Mutating a minibinder against a bacterial OmpA-like domain

Target, a bacterial OmpA-like domain-containing protein (possibly just one domain of it): MDEGGKWTLKADFLFDFDKAVLNPQYYPMLDNVATVISQNPDLDVEIIGHTDSIGTPEYNSGLSVRRAQAVKTYLTNKGIAASRLSVKGMGESAPIASNTTREGRAKNRRVELNPIWR

Starting minibinder, 83 residues: SADGWSPKQKKKFKKVQKQAVKNQKKQFKKALKKYKKALGDNAKVKELKAKLKAADDLSPSDAWESVQELQNILGELKAEAKQ

This is the structural model for those sequences.
């Protein structure tokens, strides 16, 4: 993806299969994100969860929201004001790659950190 | 979205990405020293070293993607060092 203005985090790194609990191995990457947000006071972040197409749309919508919320909760615990962070779950509705291949589904399983400049 | 950003906002985001990559590179350099000492120059240590060096030549966006893969390699090295 070119410089589209988003941080994309791979969900397979952040979460175990079918889970919304953050894997502690990847806390240092989220700590870095929190540091960058702290250093840029005009930067708010929209946290958008996405899934692949495996499972029902209703289930995937819920999972994507829970995953985005887990990231927000981690960042607020690191000192980022909750008002600077918003959560959205897209479930499977906004793929960036084909859901018919393993590689494409892995790309779709992601959390986007979308900057909102004040 | 970035599609609606001014040139100034695009430059600002590029700075933000560069800072994030720089912070992560510092952590990986420290980890590289640790695991080279613990495991020698095994294949994963060599891979980490090569990818960390290659990230210096990437755009901020490509470097951010690359540093996520480096975090995965660290997880594998950590598991290996526990043996």
């Amino acid at each position: 993806m070119d410089e589209g203005g988003k941080w994309t985090l791979k969900a397979d790194f952040l979460f175990d299969f079918d889970k919304a609990v953050l894997n502690p191995q990847y806390y240092p990457m989220l700590d870095n994100v929190a540091t960058v947000i702290s250093q840029n006071p005009d930067l708010d972040v929209e946290i958008i969860g996405h899934t692949d197409s495996i499972g029902t749309p209703e289930y995937n919508s819920g999972l994507s929201v829970r995953r985005a919320q887990a990231v927000k909760t981690y960042l607020t615990n690191k000192g980022i004001a909750a008002s600077r962070l918003s959560v959205k779950g897209m479930g499977e509705s906004a793929p960036i790659a084909s859901n018919t291949t393993r590689e494409g589904r892995a790309k779709n399983r992601r959390v986007e950190l979308n900057p909102i400049w004040r | 979205s970035a599609d609606g950003w001014s040139p100034k906002q695009k430059k600002k985001f590029k700075k933000v990405q560069k800072q994030a990559v720089k912070n992560q590179k510092k952590q990986f350099k420290k980890a590289l020293k640790k695991y080279k000492k613990a495991l020698g120059d095994n294949a994963k240590v060599k891979e980490l070293k090569a990818k960390l060096k290659a990230a210096d030549d990437l755009s901020p966006s490509d470097a951010w993607e690359s540093v996520q893969e480096l975090q995965n390699i660290l997880g594998e090295l950590k598991a290996e060092a526990k043996q």

The site on the target combined strand residues, including Trp7 to Lys10, Pro115 and Trp117, with helical residues such as Phe13, Tyr26, Met29, Asn32 and Val36. The binder's opening loop and first helix ran from target Trp117 across to Asn32, while its third helix lay against target Leu9, Phe13, Tyr26 and Met29. All structures and binding effects here were inferred by computation rather than observed. A script chose the mutations, and each trial was built on and compared with the running best.

Trial 1 changed binder leucine 74 to valine, and the modelled interface stayed about level. Neither side chain made a lasting target contact from this spot on the third helix, which probably explains the tolerance, although binder Gln71 lost a hydrogen bond to target Gln25. The starting design remained the running best.

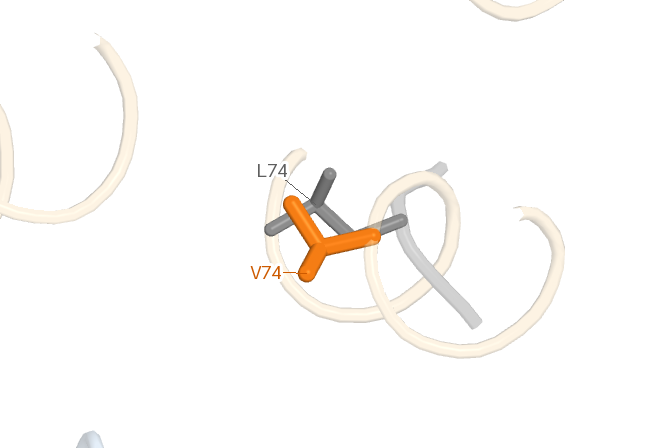
Leucine 74 to valine, with the old side chain gray and the new one orange; target residues, blue in these close-ups, are here too distant to be drawn. The close-ups each come from a single predicted structure, whose polar contacts are dashed; only those that persist from model to model count as bonds in the text.

Trial 2 combined glutamine 9 to valine with glutamine 68 to asparagine, and the modelled interface deteriorated sharply. Binder Gln9 had rested on target Trp117, while Gln68 had hydrogen bonded to the target backbone at Thr8 and Lys10 and lain against Leu9, Phe13 and Met29. The variant could not be placed reliably. Asparagine may be too short to reach that backbone, but either mutation could have been responsible.

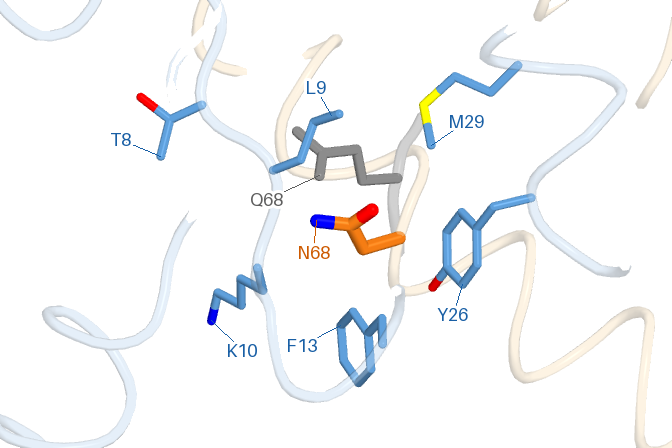
Glutamine 68 to asparagine, with target Thr8, Leu9, Lys10, Phe13 and Met29.

In trial 3, alanine 20 to arginine and proline 60 to histidine caused a large deterioration in the modelled interface. Binder Ala20 had bonded through its backbone to target Asn32, and binder Pro60 had no stable partner. No dependable binding arrangement emerged. A long, charged arginine plausibly suited the largely hydrophobic surface near position 20 poorly, though it was not tested alone.

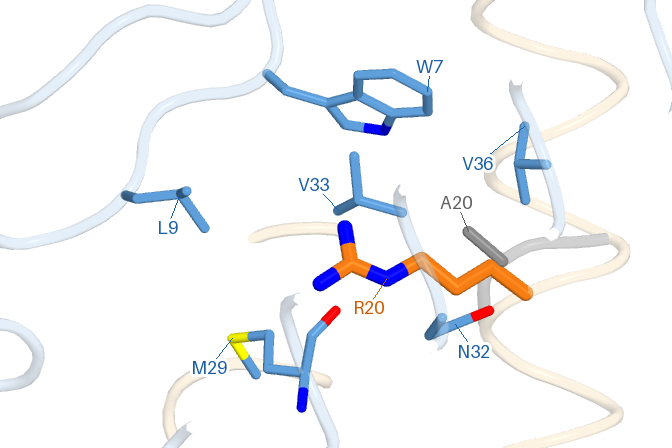
Alanine 20 to arginine, laid onto the earlier pose beside target Trp7, Asn32, Val33 and Val36.

Trial 4 changed binder phenylalanine 13 to glutamine and asparagine 72 to alanine, and the modelled interface improved. The phenylalanine had leaned on target Gly5, Lys6, Pro115 and Trp117. Glutamine stayed against Pro115 and Trp117 and added hydrogen bonds to Trp117 and the Gly5 backbone, suggesting that this patch rewards a polar partner. Nearby, binder Gln9 gained a bond to the target Trp117 backbone, and binder Val16 came against the same residue.

On the third helix, Asn72 had touched target Phe13 and hydrogen bonded to Tyr26, whereas alanine bonded to Tyr26 through its backbone. The credit could not be divided, and both mutations were carried forward in the new running best.

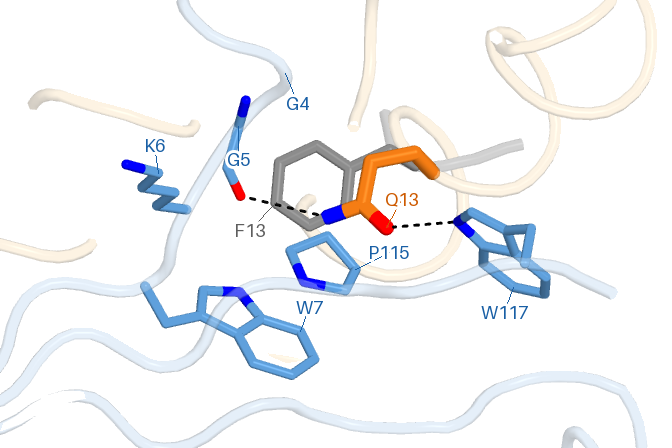
Phenylalanine 13 to glutamine, with target Gly5, Lys6, Pro115 and Trp117.

Trial 5 brought glutamine 13 to leucine and glutamine 71 to serine. The modelled interface deteriorated greatly. Leucine, with no polar side-chain group, gave up the hydrogen bonds at position 13 and touched only target Gly5. Serine kept Gln71's contact with target Tyr26 but lost Met29 and the bonds to Gln25. Losses on both helices probably outweighed a new bond from binder Gln19 to target Asn40.

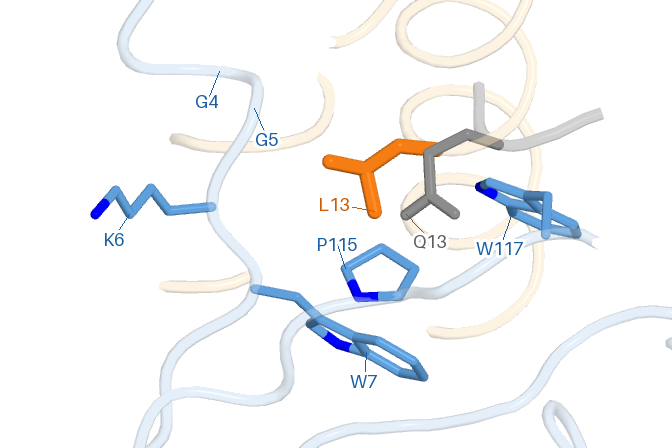
Glutamine 13 to leucine, near target Gly5, Pro115 and Trp117.

Trial 6 applied leucine 74 to valine to the new running best, leaving the modelled interface essentially unchanged. Leucine had only grazed target Gln25, so little was lost when valine fell out of reach. Binder Val67 picked up target Met29, but the mutation was not kept.

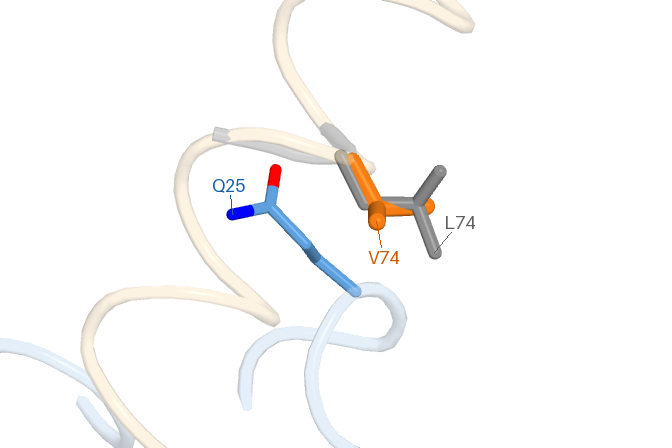
Leucine 74 to valine, beside target Gln25.

With glutamine 68 to glutamate and glutamine 71 to phenylalanine in trial 7, the modelled interface held steady. Glutamate has glutamine's length, and it kept the contacts with target Leu9, Phe13 and Met29 and the bond to the Lys10 backbone, though not the one to Thr8. Phenylalanine still covered target Tyr26 and Met29 and bonded through its own backbone to Gln25. Preserved reach and packing may explain the tolerance. Neither mutation was adopted.

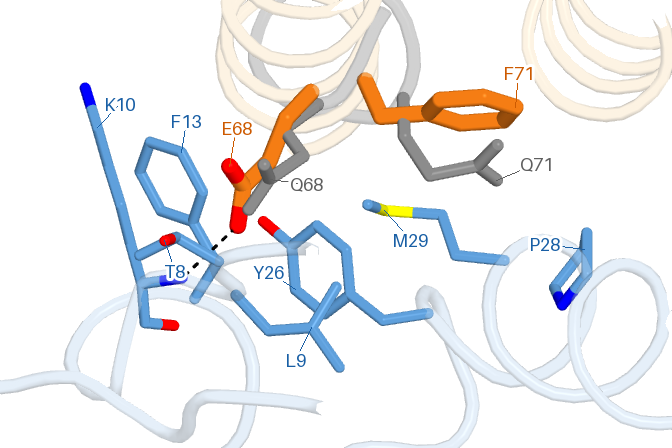
Glutamine 68 to glutamate and glutamine 71 to phenylalanine, with target Thr8, Lys10, Phe13, Tyr26 and Met29.

Trial 8 paired glutamine 13 to methionine with alanine 72 to isoleucine, and the modelled interface deteriorated. Methionine settled against target Trp7, Pro115 and Trp117 without glutamine's hydrogen bonds. Isoleucine reached target Phe13, but the backbone bond to Tyr26 disappeared, and binder Gln9 and Gln71 also lost bonds to the target backbone. Hydrophobic contact apparently did not repay those polar losses.

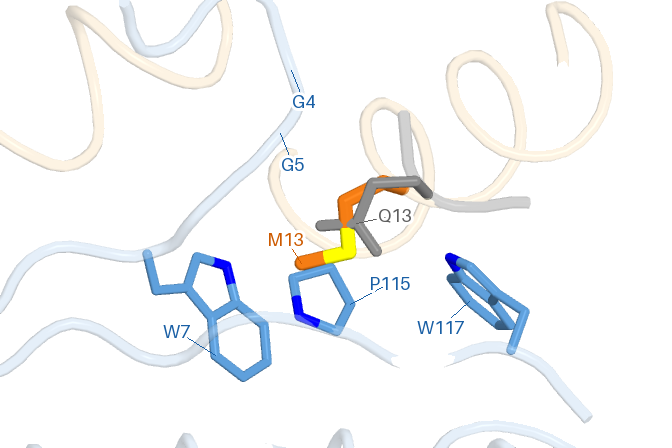
Glutamine 13 to methionine, among target Gly5, Trp7, Pro115 and Trp117.

After tryptophan 5 to leucine and glutamine 17 to asparagine in trial 9, the modelled interface deteriorated. From the binder's opening loop, Trp5 had laid its broad ring against target Pro115 and Trp117, whereas leucine merely brushed Gly4 and Trp117. Asn17 turned a faint contact with target Trp7 into a hydrogen bond, but binder Trp64 lost its hold on target Thr8 and Val33. The missing ring was a likely contributor.

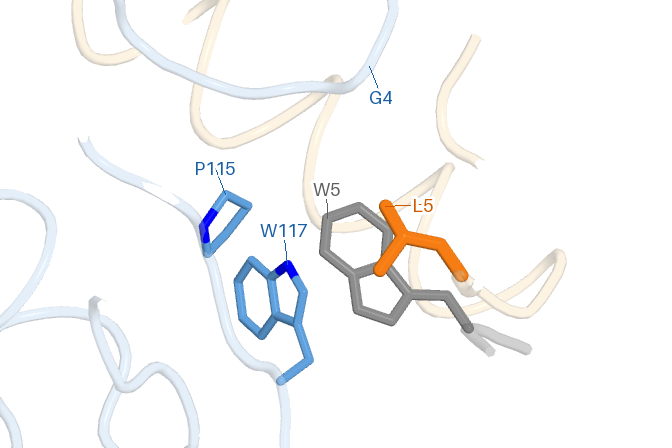
Tryptophan 5 to leucine, with target Gly4, Pro115 and Trp117.

Trial 10, asparagine 23 to tryptophan plus valine 67 to glutamate, made the modelled interface deteriorate. Tryptophan spread over target Asn32, Thr35, Val36 and Gln39, and glutamate sat more firmly on Met29 than valine had. However, binder positions 23 and 24 both lost their hydrogen bonds to target Asn32, and binder Val16 left target Trp7. The extra surface seems to have come at the expense of fit.

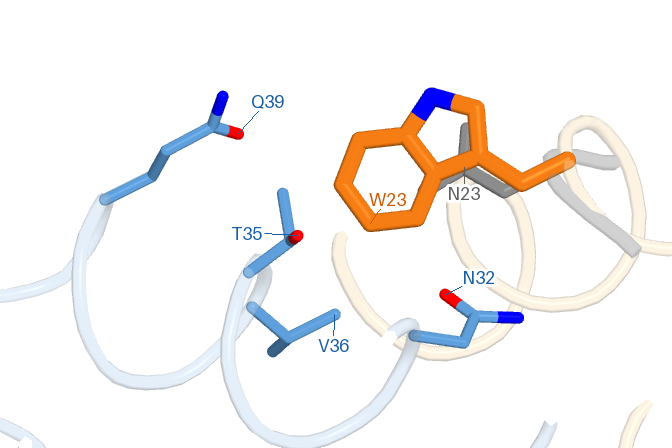
Asparagine 23 to tryptophan, with target Asn32, Thr35, Val36 and Gln39.

The single mutation in trial 11 was glutamate 65 to asparagine, and the modelled interface deteriorated. The direct contacts did not explain this, since Glu65 had no persistent partner and asparagine only skimmed target Thr8. Removing a negative charge from the third helix near target Lys10 may have mattered.

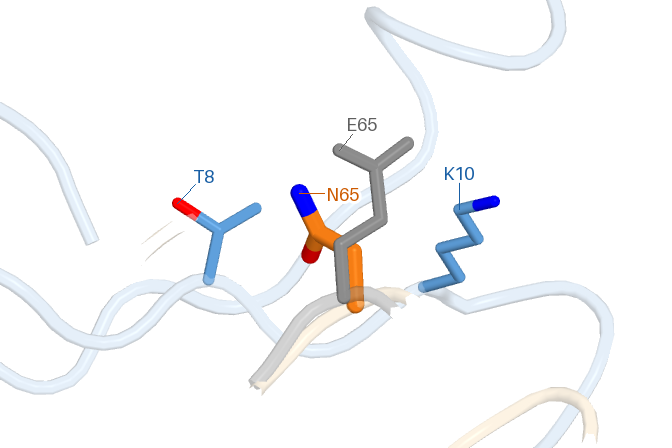
Glutamate 65 to asparagine, near target Thr8 and Lys10.

Trial 12 changed tryptophan 5 to aspartate, and the modelled interface deteriorated. The small, charged side chain abandoned target Pro115 and Trp117 for a glancing contact with Asp2, and binder Gln13 lost its hydrogen bond to target Trp117. Together with trial 9, this suggested that the patch prefers a large aromatic partner at position 5.

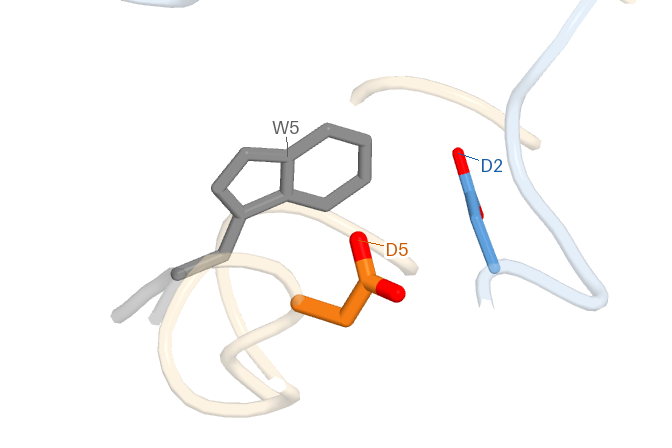
Tryptophan 5 to aspartate near target Asp2, with the old binder laid onto the new pose.

Glutamine 9 to proline and lysine 12 to tyrosine came together in trial 13, where the modelled interface deteriorated severely. Proline lost Gln9's packing and hydrogen bonding with target Trp117. Tyrosine still touched Trp117 but could not replace lysine's salt bridge to target Asp42, and binder Trp5 came off target Pro115 and Trp117. Proline may have distorted the first helix, although the lost charge could also have been to blame.

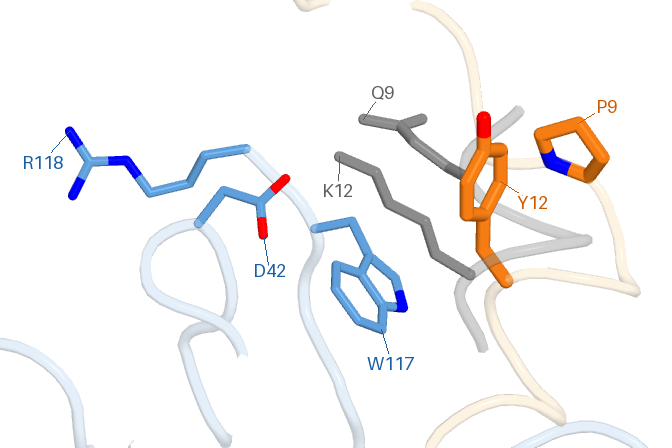
Lysine 12 to tyrosine and glutamine 9 to proline, with target Asp42, Trp117 and Arg118.

Trial 14 introduced glycine 75 to valine and lysine 78 to glutamine, with no clear change in the modelled interface. Valine rested on target Gln25 and Tyr26 where glycine had hardly reached Gln25, and binder Gln78 gained a faint touch there. Binder Ala72 exchanged its bond to target Tyr26 for contact with Phe13. Extending this edge appeared to offer little, and the running best stood.

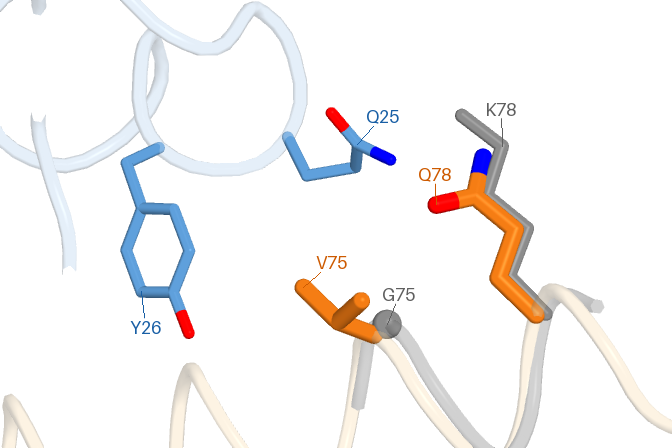
Glycine 75 to valine and lysine 78 to glutamine, beside target Gln25 and Tyr26.

In trial 15, glutamine 71 to lysine made the modelled interface deteriorate drastically. Glutamine had bonded to target Gln25 and lain along Tyr26 and Met29, while the lysine variant had no trustworthy placement. Since phenylalanine had been tolerated here, a positive charge against this partly hydrophobic surface seems a likelier cause than loss of the amide.

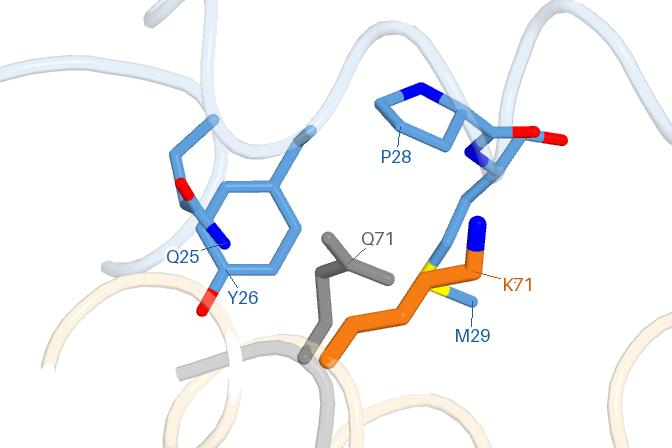
Glutamine 71 to lysine, laid onto the earlier pose with target Gln25, Tyr26, Pro28 and Met29.

Trial 16 took leucine 74 to tyrosine, and the modelled interface deteriorated. Leucine's slight touch on target Gln25 vanished, as did the bond from binder Ala72 to target Tyr26. Each had been lost without penalty in other trials, so the contacts left this outcome unexplained.

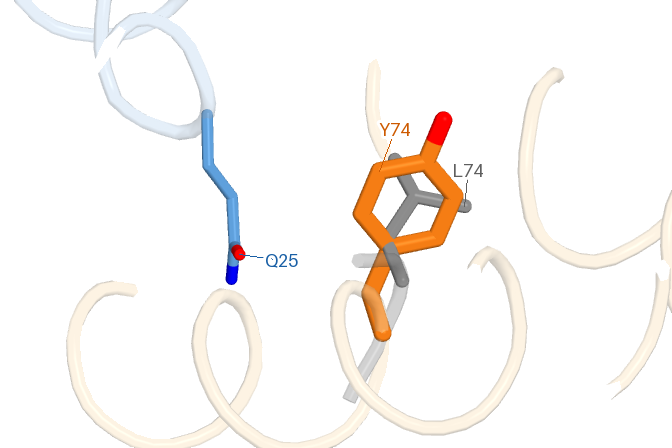
Leucine 74 to tyrosine, beside target Gln25.

Trial 17 joined alanine 2 to serine with glutamine 71 to phenylalanine, and the modelled interface was much the same. Serine loosened the opening loop's contact with target Gly4. Phenylalanine lay on target Tyr26 and Pro28 without bonding to Gln25, suggesting that ring packing could stand in for glutamine's polar contacts. Neither mutation was retained.

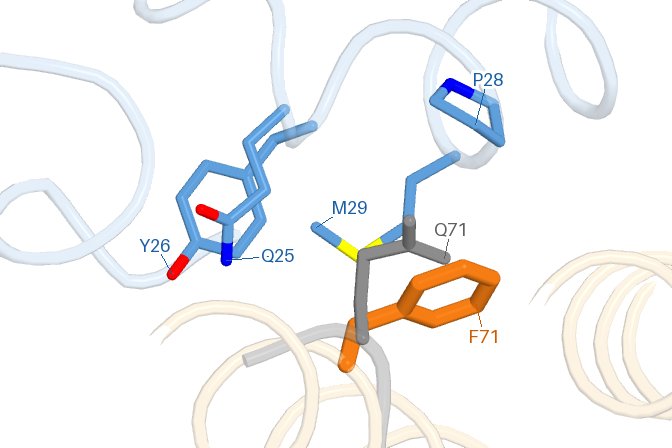
Glutamine 71 to phenylalanine, with target Gln25, Tyr26, Pro28 and Met29.

Trial 18 changed alanine 20 to leucine, and the modelled interface improved. Leucine kept the backbone hydrogen bond to target Asn32 and nestled among Trp7, Asn32, Val33 and Val36. Binder Gln13 stopped packing against target Trp117, and binder Trp64 against target Val33. Leucine probably filled a hydrophobic hollow that alanine was too small to occupy and arginine too polar to suit. The mutation was kept.

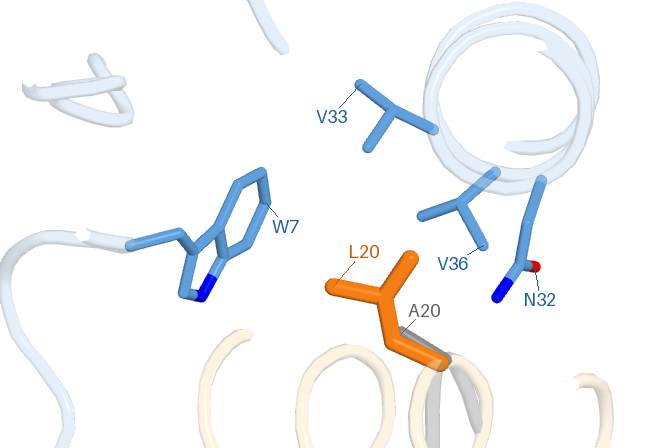
Alanine 20 to leucine, among target Trp7, Asn32, Val33 and Val36.

The overall best design carried phenylalanine 13 to glutamine, alanine 20 to leucine and asparagine 72 to alanine. Its modelled interface was greatly improved over the start and was predicted with confidence.

Final sequence: SADGWSPKQKKKQKKVQKQLVKNQKKQFKKALKKYKKALGDNAKVKELKAKLKAADDLSPSDAWESVQELQAILGELKAEAKQ

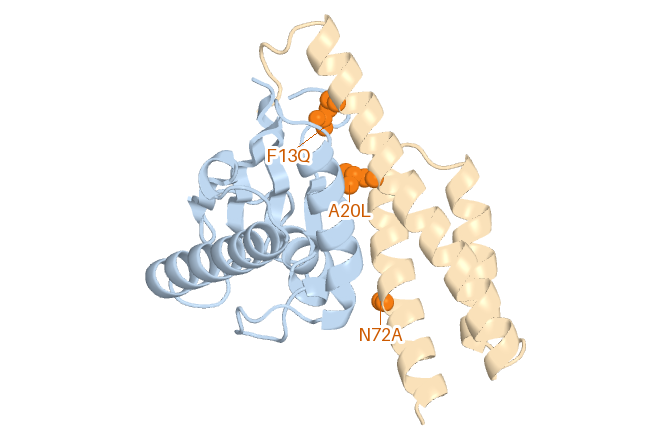
The final complex, with the target pale blue, the binder pale orange and the side chains that differ from the start as orange spheres.

Along the binder's first helix, the predictions favored leucine at position 20 against target Trp7, Val33 and Val36, the only gain traced to a single mutation. Binder Val16 shared that surface, while the amides of Asn23 and Gln24 bonded to target Asn32. Around target Pro115 and Trp117, the preferred binder had tryptophan at 5, hydrogen-bonding glutamines at 9 and 13, and lysine at 12 paired with target Asp42, although the evidence for 9, 12 and 13 came from paired mutations.

On the third helix, the favored design kept Trp64, which was never varied, against target Trp7, Leu9 and Met29, and Glu65, which formed a salt bridge with target Lys10 in the final model. Position 68 appeared to need the reach of glutamine or glutamate, position 71 accepted glutamine or phenylalanine, and alanine sufficed at 72. Changes at 74, 75 and 78 gained nothing.

The predictions argued against aspartate at binder position 5, asparagine at 65, lysine at 71 and tyrosine at 74. Less directly, they also disfavored valine or proline at 9, hydrophobic side chains at 13, arginine at 20, tryptophan at 23 and a shorter side chain at 68.